Our target is a nucleotidyltransferase from Candidatus Jorgensenbacteria, possibly just one domain of it. The site is a mostly helical surface where charged side chains surround small hydrophobic patches.

Here is the target: MLCQAYLIRIKNHWRVLKEVMAVEPTPINKDSAIQRFELTYELAWKSTKAYLLREKDVIAPTPRDSFLEAFRARIIKDNPGWIKMGRDRNITSHTYDENIADKVYENIKGYIVLFEELKNAIEK

And here is our starting binder, a 67-residue miniprotein: MTEIEMVLEEFPGLSLEVAKLLIKGFKADIEVYEKGDMSLEEIREDYEQAPTIRRKMIKLFEKMLAQ

Backbone model:
Amino acid sequence: MLCQAYLIRIKNHWRVLKEVMAVEPTPINKDSAIQRFELTYELAWKSTKAYLLREKDVIAPTPRDSFLEAFRARIIKDNPGWIKMGRDRNITSHTYDENIADKVYENIKGYIVLFEELKNAIEK
Amino acid sequence: MTEIEMVLEEFPGLSLEVAKLLIKGFKADIEVYEKGDMSLEEIREDYEQAPTIRRKMIKLFEKMLAQ
Repeated sequence: MLCQAYLIRIKNHWRVLKEVMAVEPTPINKDSAIQRFELTYELAWKSTKAYLLREKDVIAPTPRDSFLEAFRARIIKDNPGWIKMGRDRNITSHTYDENIADKVYENIKGYIVLFEELKNAIEK
Repeated sequence: MTEIEMVLEEFPGLSLEVAKLLIKGFKADIEVYEKGDMSLEEIREDYEQAPTIRRKMIKLFEKMLAQ
């Protein structure tokens, strides 16, 4: 139930994020892409948390724990992007700076690949 | 008021393509709610954790749900 609901949501929001990244990067469109990344990040770790509990009987209460336990369970590969995306998500929450926002925006393409890896592994 | 008009009211200047994509995401979450798979509070919490949104995304989600 909960794991399946999060799977449906991450699949759709991952696709939306991917498509938004293909649109002309005006300042307002970039802000929207960052917002979609923040939501997708939230869904990614929560769907992982639900999967780990249901399939592995592992409790992972934080984003860091969720990705760490997913790596230990061989659901995802060891990739520094999992930690880096958490930093980018936190930076956008505490400070708006156009240079910081542009850097986060540029990183999202790589994070989309990681989100795809995760959703495909959980779907199985 | 149309779904596009709702989005553009909250995000003036947003491209039409992006507005349509936002609506697609909202509708996926509305479907999960209407099937009973998640509560409104659970979905709202996920939106509240997106810090640059603040209140605009929750406002839009709830407006679309009410239609």

Every structure and binding outcome here is computed, not measured. We mutate only the binder and compare each mutant with the best design so far.

We begin with tryptophan in place of Asp29 and glutamate in place of Gln49. Asp29 salt-bridges to target Arg9 and hydrogen-bonds to His13; Gln49 touches target Glu42 and Arg89. Predicted affinity falls sharply, and no reliable pose emerges. Losing the salt bridge could be responsible, as could putting an acid beside Glu42.

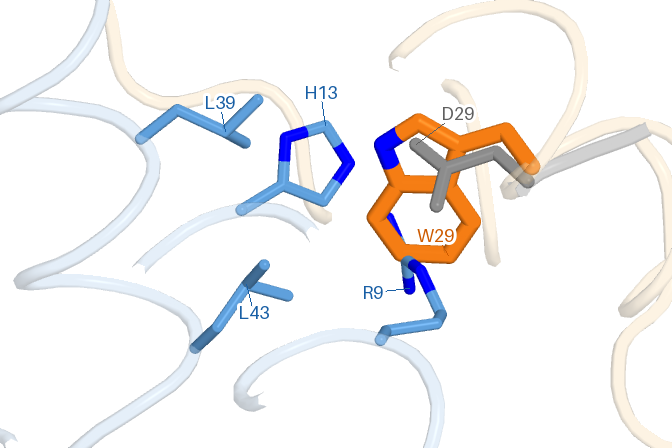
Tryptophan replacing Asp29, laid onto the starting pose near target Arg9 and His13, with the old side chain gray, the new one orange and target residues blue. Dashes in these pictures mark polar contacts in a single prediction; a bond that most other predictions lack is treated as absent in the text.

Next, lysine replaces Pro12, which grazes target Ile28, and glutamate replaces Leu21, which rests on target Glu19 and Val20. Predicted affinity holds steady. The lysine stays peripheral, while the glutamate keeps leucine's contacts despite sharing Glu19's charge, which suggests a forgiving position.

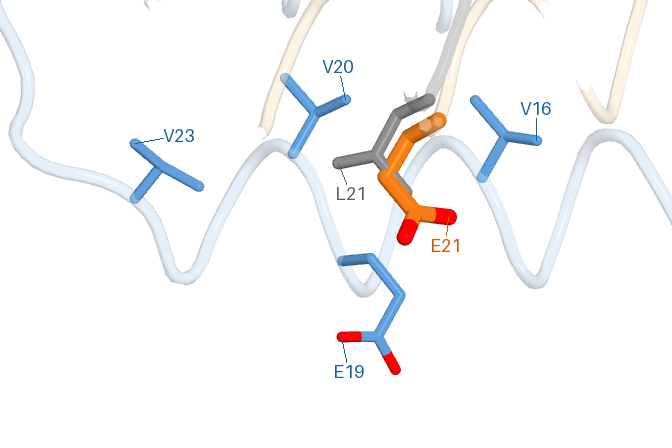
Glutamate replacing Leu21, with target Glu19 and Val20.

Now try alanine in place of Leu21, giving up that leucine's packing, and isoleucine in place of Gly25, whose backbone hydrogen-bonds to target His13. The pair is predicted to diminish binding. The pose is uncertain, but a branched side chain may not fit where the binder's second helix runs so close to the target.

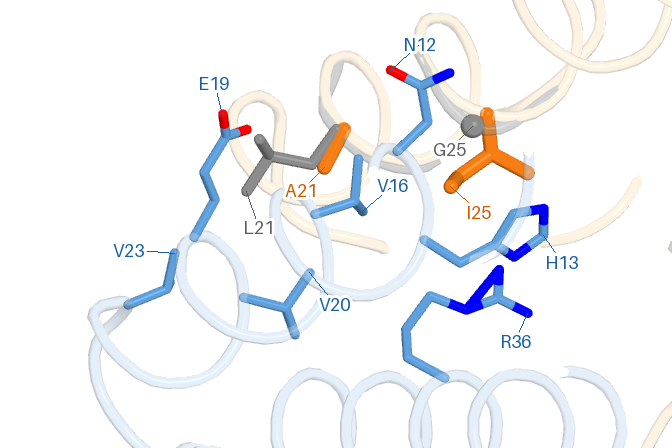
Alanine replacing Leu21 and isoleucine replacing Gly25, with target His13, Glu19 and Val20.

The next mutant has glutamate in place of Pro51, a loop residue against target Glu38, Arg89 and Ser93, and tryptophan in place of Met57, which lies on target Arg36. Predicted affinity falls steeply, leaving no dependable pose. Repulsion from Glu38 and crowding by the tryptophan are both plausible.

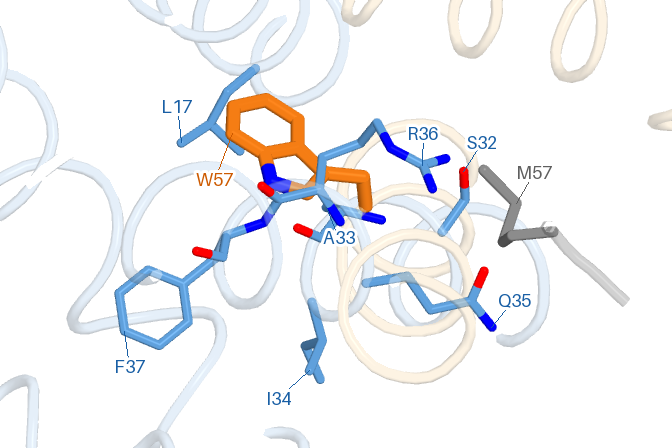
Tryptophan replacing Met57, laid onto the starting pose near target Gln35 and Arg36.

What about tyrosine in place of Glu17, which touches target Val23, with glutamine in place of Ile43, which leans on target Arg9? These are predicted to diminish binding greatly. With no trustworthy pose, we can only guess that Arg9 misses its hydrophobic neighbour or that the tyrosine fits poorly.

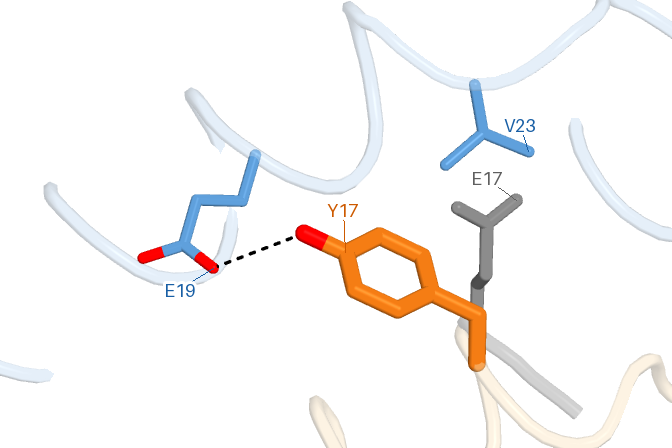
Tyrosine replacing Glu17, with target Glu19 and Val23.

Now we put serine in place of Glu17 and alanine in place of Leu21, shrinking the side chains against target Val23, Glu19 and Val20. Predicted affinity is essentially unchanged. The serine only brushes Val23, and the alanine keeps just Glu19, so neither original side chain seems essential.

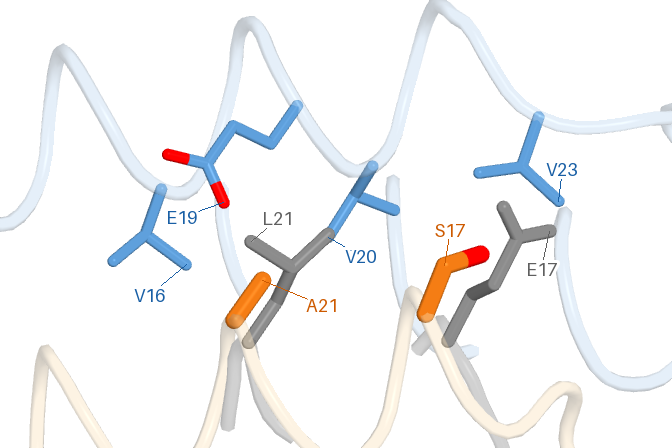
Serine replacing Glu17 and alanine replacing Leu21, with target Glu19, Val20 and Val23.

Next comes threonine in place of Phe11, which scarcely reaches target Gln35, and valine in place of Leu21, over target Glu19 and Val20. Again predicted affinity stays level. The threonine meets target Ile28 and the valine adds Val16, but binder Gly25 loses its hydrogen bond, so gains and losses may cancel.

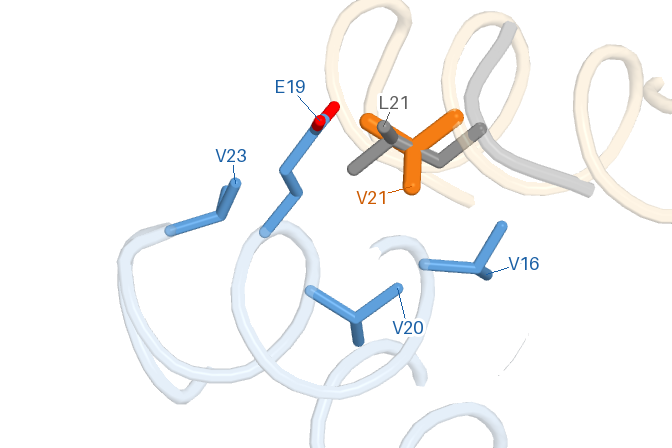
Valine replacing Leu21, with target Val16, Glu19 and Val20.

Consider glutamate in place of Leu21, again beside target Glu19, with aspartate in place of Gly25, next to target His13. Predicted affinity falls, and the binder finds no convincing pose. Since this glutamate is tolerated in another pairing, suspicion rests on position 25, which may lack room for a side chain.

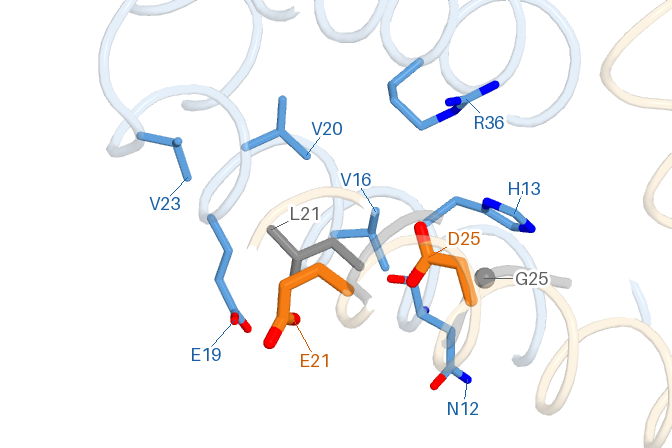
Glutamate replacing Leu21 and aspartate replacing Gly25, laid onto the starting pose near target His13 and Glu19.

Now lysine replaces Ser15, which hydrogen-bonds to target Asn29, and alanine replaces Asp29, the partner of target Arg9 and His13. This mutant is predicted to diminish binding severely. Its placement is unresolved, and because both mutations remove polar anchors, we cannot apportion the loss.

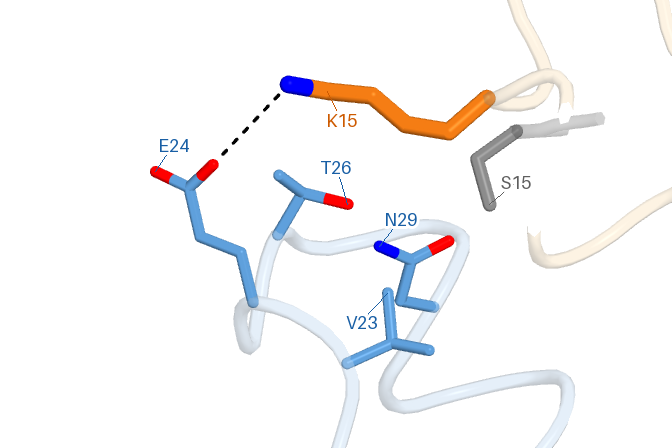
Lysine replacing Ser15, with target Val23 and Asn29.

We then take methionine in place of Leu21, on target Glu19 and Val20, and glutamine in place of Asp29, opposite target Arg9. Predicted affinity falls a long way, with no credible pose. Position 21 accepts varied replacements, so the likelier cause is glutamine, which can hydrogen-bond but cannot form a salt bridge.

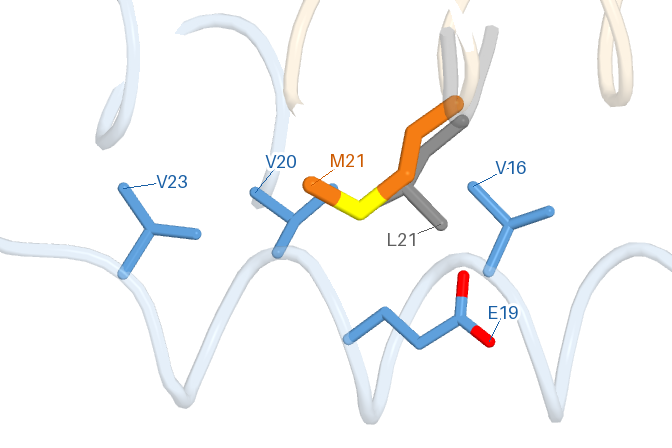
Methionine replacing Leu21, with target Glu19 and Val20.

Here is methionine in place of Val18, which sits against target Val23 and Asn29, with histidine in place of Asp29, by target Arg9 and His13. The result is a large fall in predicted affinity and no settled pose. Histidine also lacks the negative charge, though the longer methionine may contribute.

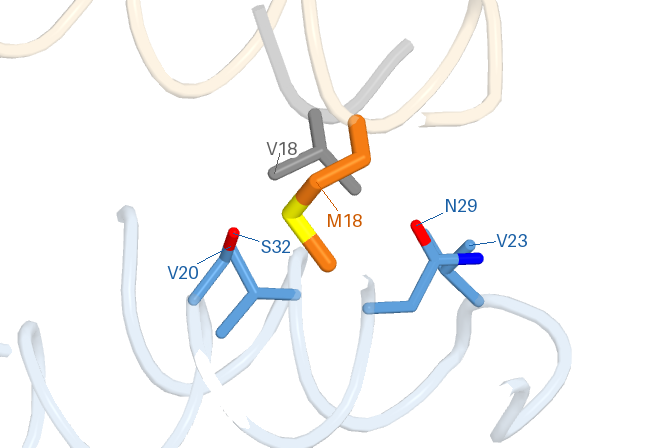
Methionine replacing Val18, with target Val20, Val23 and Asn29.

Next, lysine replaces Glu17, beside target Val23, and histidine replaces Leu21, on target Glu19 and Val20. Together they are predicted to diminish binding. The lysine forms a salt bridge with Glu19 and the histidine reaches Val16, but they let go of Val23 and Val20. Perhaps an exposed ion pair cannot repay that hydrophobic contact.

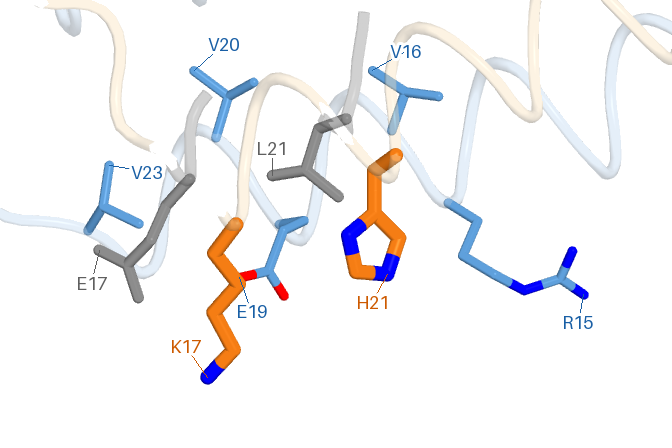
Lysine replacing Glu17 and histidine replacing Leu21, with target Val16, Glu19, Val20 and Val23.

Now take glycine in place of Ala28, which contacts target Asn12, and arginine in place of Asp37, a loop residue skimming target Met1 and Ala5. Predicted affinity rises, and this becomes the best design so far, so both mutations carry forward. The arginine lies against target Ile8, the glycine hardly meets Asn12, and binder Gly25 switches its backbone hydrogen bond from His13 to Asn12. Arginine's long chain may add packing, or glycine may let the helix resettle.

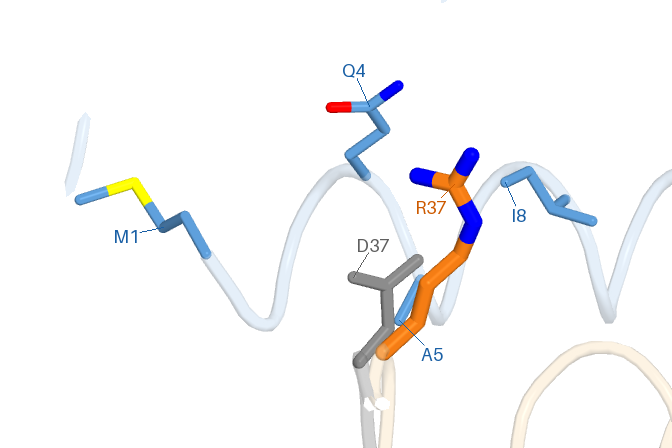
Arginine replacing Asp37, with target Met1, Ala5 and Ile8.

On this new background, methionine replaces Asp29, still paired with target Arg9 and His13, and serine replaces Met57, now against target Gln35 and Arg36. Predicted affinity falls heavily, and the pose is undetermined. Serine probably sacrifices packing, and once more a large loss accompanies removal of the aspartate.

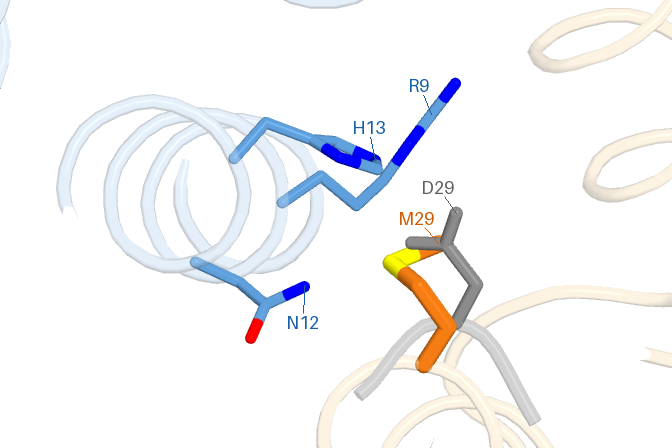
Methionine replacing Asp29, with target Arg9, Asn12 and His13.

Then we have leucine in place of Val32, which touches target Arg9, and serine in place of Pro51, now against target Glu38, Thr92 and Ser93. This pair is predicted to boost binding greatly, and it joins the best design so far. The leucine spans Ile8 and Arg9, while binder Arg37 leaves Ile8. The serine makes no lasting contact, but binder Phe11 settles onto target Ile28, Asp31 and Ser32. Fuller hydrophobic packing, a more flexible loop, or both could explain the gain.

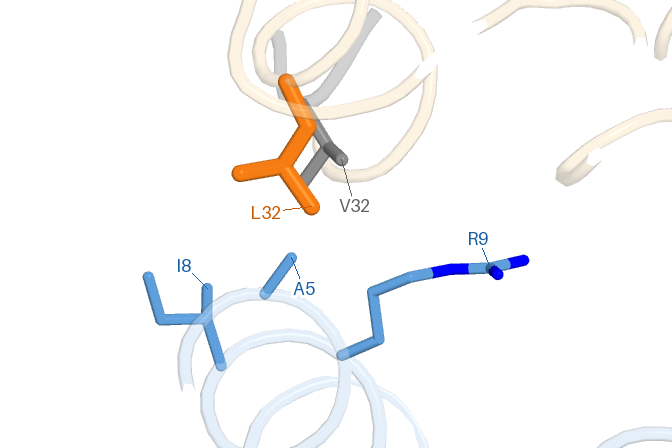
Leucine replacing Val32, with target Ala5, Ile8 and Arg9.

From there, we put alanine in place of Leu21, on target Glu19 and Val20, and lysine in place of Gln49, which now hydrogen-bonds to target Lys46 and, through its backbone, to Arg89. Predicted affinity falls sharply. The alanine makes only glancing contact, and the lysine keeps the backbone bond but brings positive charge close to Lys46. Since the alanine is tolerated in an earlier mutant, repulsion seems the likelier cause.

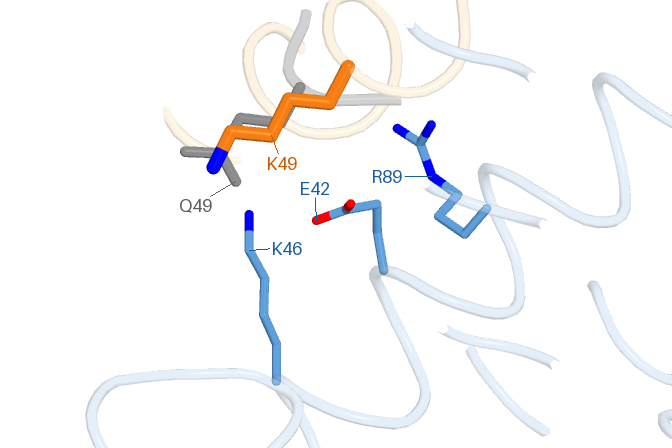
Lysine replacing Gln49, with target Glu42, Lys46 and Arg89.

Another mutant combines lysine in place of Gln49, the partner of target Lys46, with leucine in place of Ala50, which nestles against target Leu39 and Glu42 and hydrogen-bonds through its backbone to Arg89. It is predicted to diminish binding substantially. The lysine again faces Lys46, while the leucine contacts Glu38 and Leu39 but loses the backbone bond. Charge and bulk may both unsettle this end of the third helix.

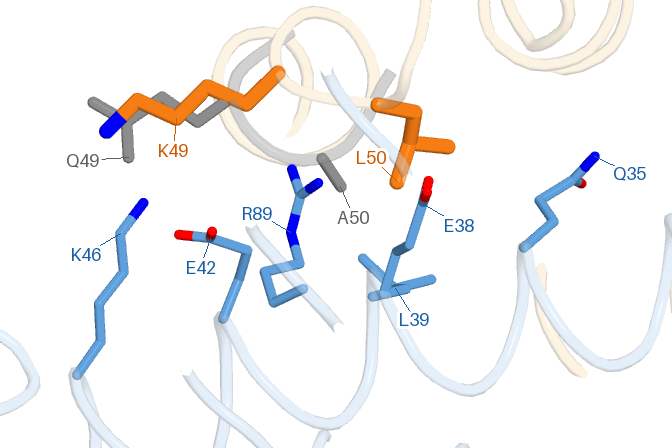
Lysine replacing Gln49 and leucine replacing Ala50, with target Glu38, Leu39, Lys46 and Arg89.

Now phenylalanine replaces Leu14, which rests on target Ile28 and Asn29, and tryptophan replaces Ile43, on target Arg9. Predicted affinity falls steeply. The phenylalanine touches Ile28 and Ser32 while binder Phe11 loses its hold there, suggesting competition for one patch. The tryptophan, for all its size, only grazes Arg9.

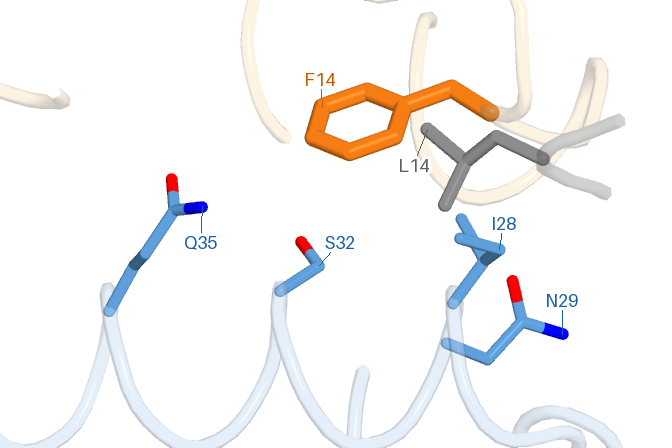
Phenylalanine replacing Leu14, with target Ile28, Asn29 and Ser32.

The best design overall therefore carries Gly28, Leu32, Arg37 and Ser51. Its modelled interface is confident, and its predicted affinity is far above the starting design's.

Its sequence is: MTEIEMVLEEFPGLSLEVAKLLIKGFKGDIELYEKGRMSLEEIREDYEQASTIRRKMIKLFEKMLAQ

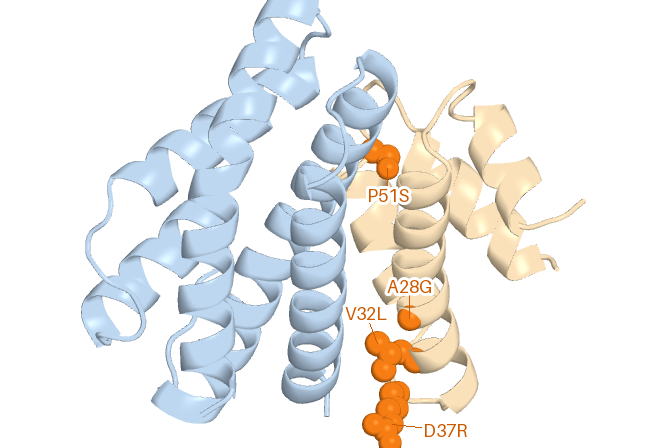
The final complex, with the target pale blue, the binder pale orange and the side chains that differ from the start as orange spheres.

So what does this target want? Remembering that every mutation comes paired, the predictions favor surrounding target Arg9 with acids at binder positions 29 and 46 and hydrophobic side chains at 32, 38 and 43. Asp29 has the strongest support, since every mutant lacking it suffers a large predicted loss. Leucine at 32 also covers target Ile8.

Elsewhere, the predictions favor binder Phe11 and Leu14 on target Ile28, Ser15 bonding to target Asn29, and Met57 against target Gln35 and Arg36. Near target Lys46 and Arg89, they favor neutral glutamine at binder position 49 and small alanine at 50, with serine in the loop at 51. Binder Arg54 and Lys56 form modelled salt bridges with target Asp31, though neither is tested by mutation.

Binder position 21 is fairly permissive. What the predictions disfavor is a side chain at 25, either charge at 49, and bulky aromatics at 14, 43 or 57.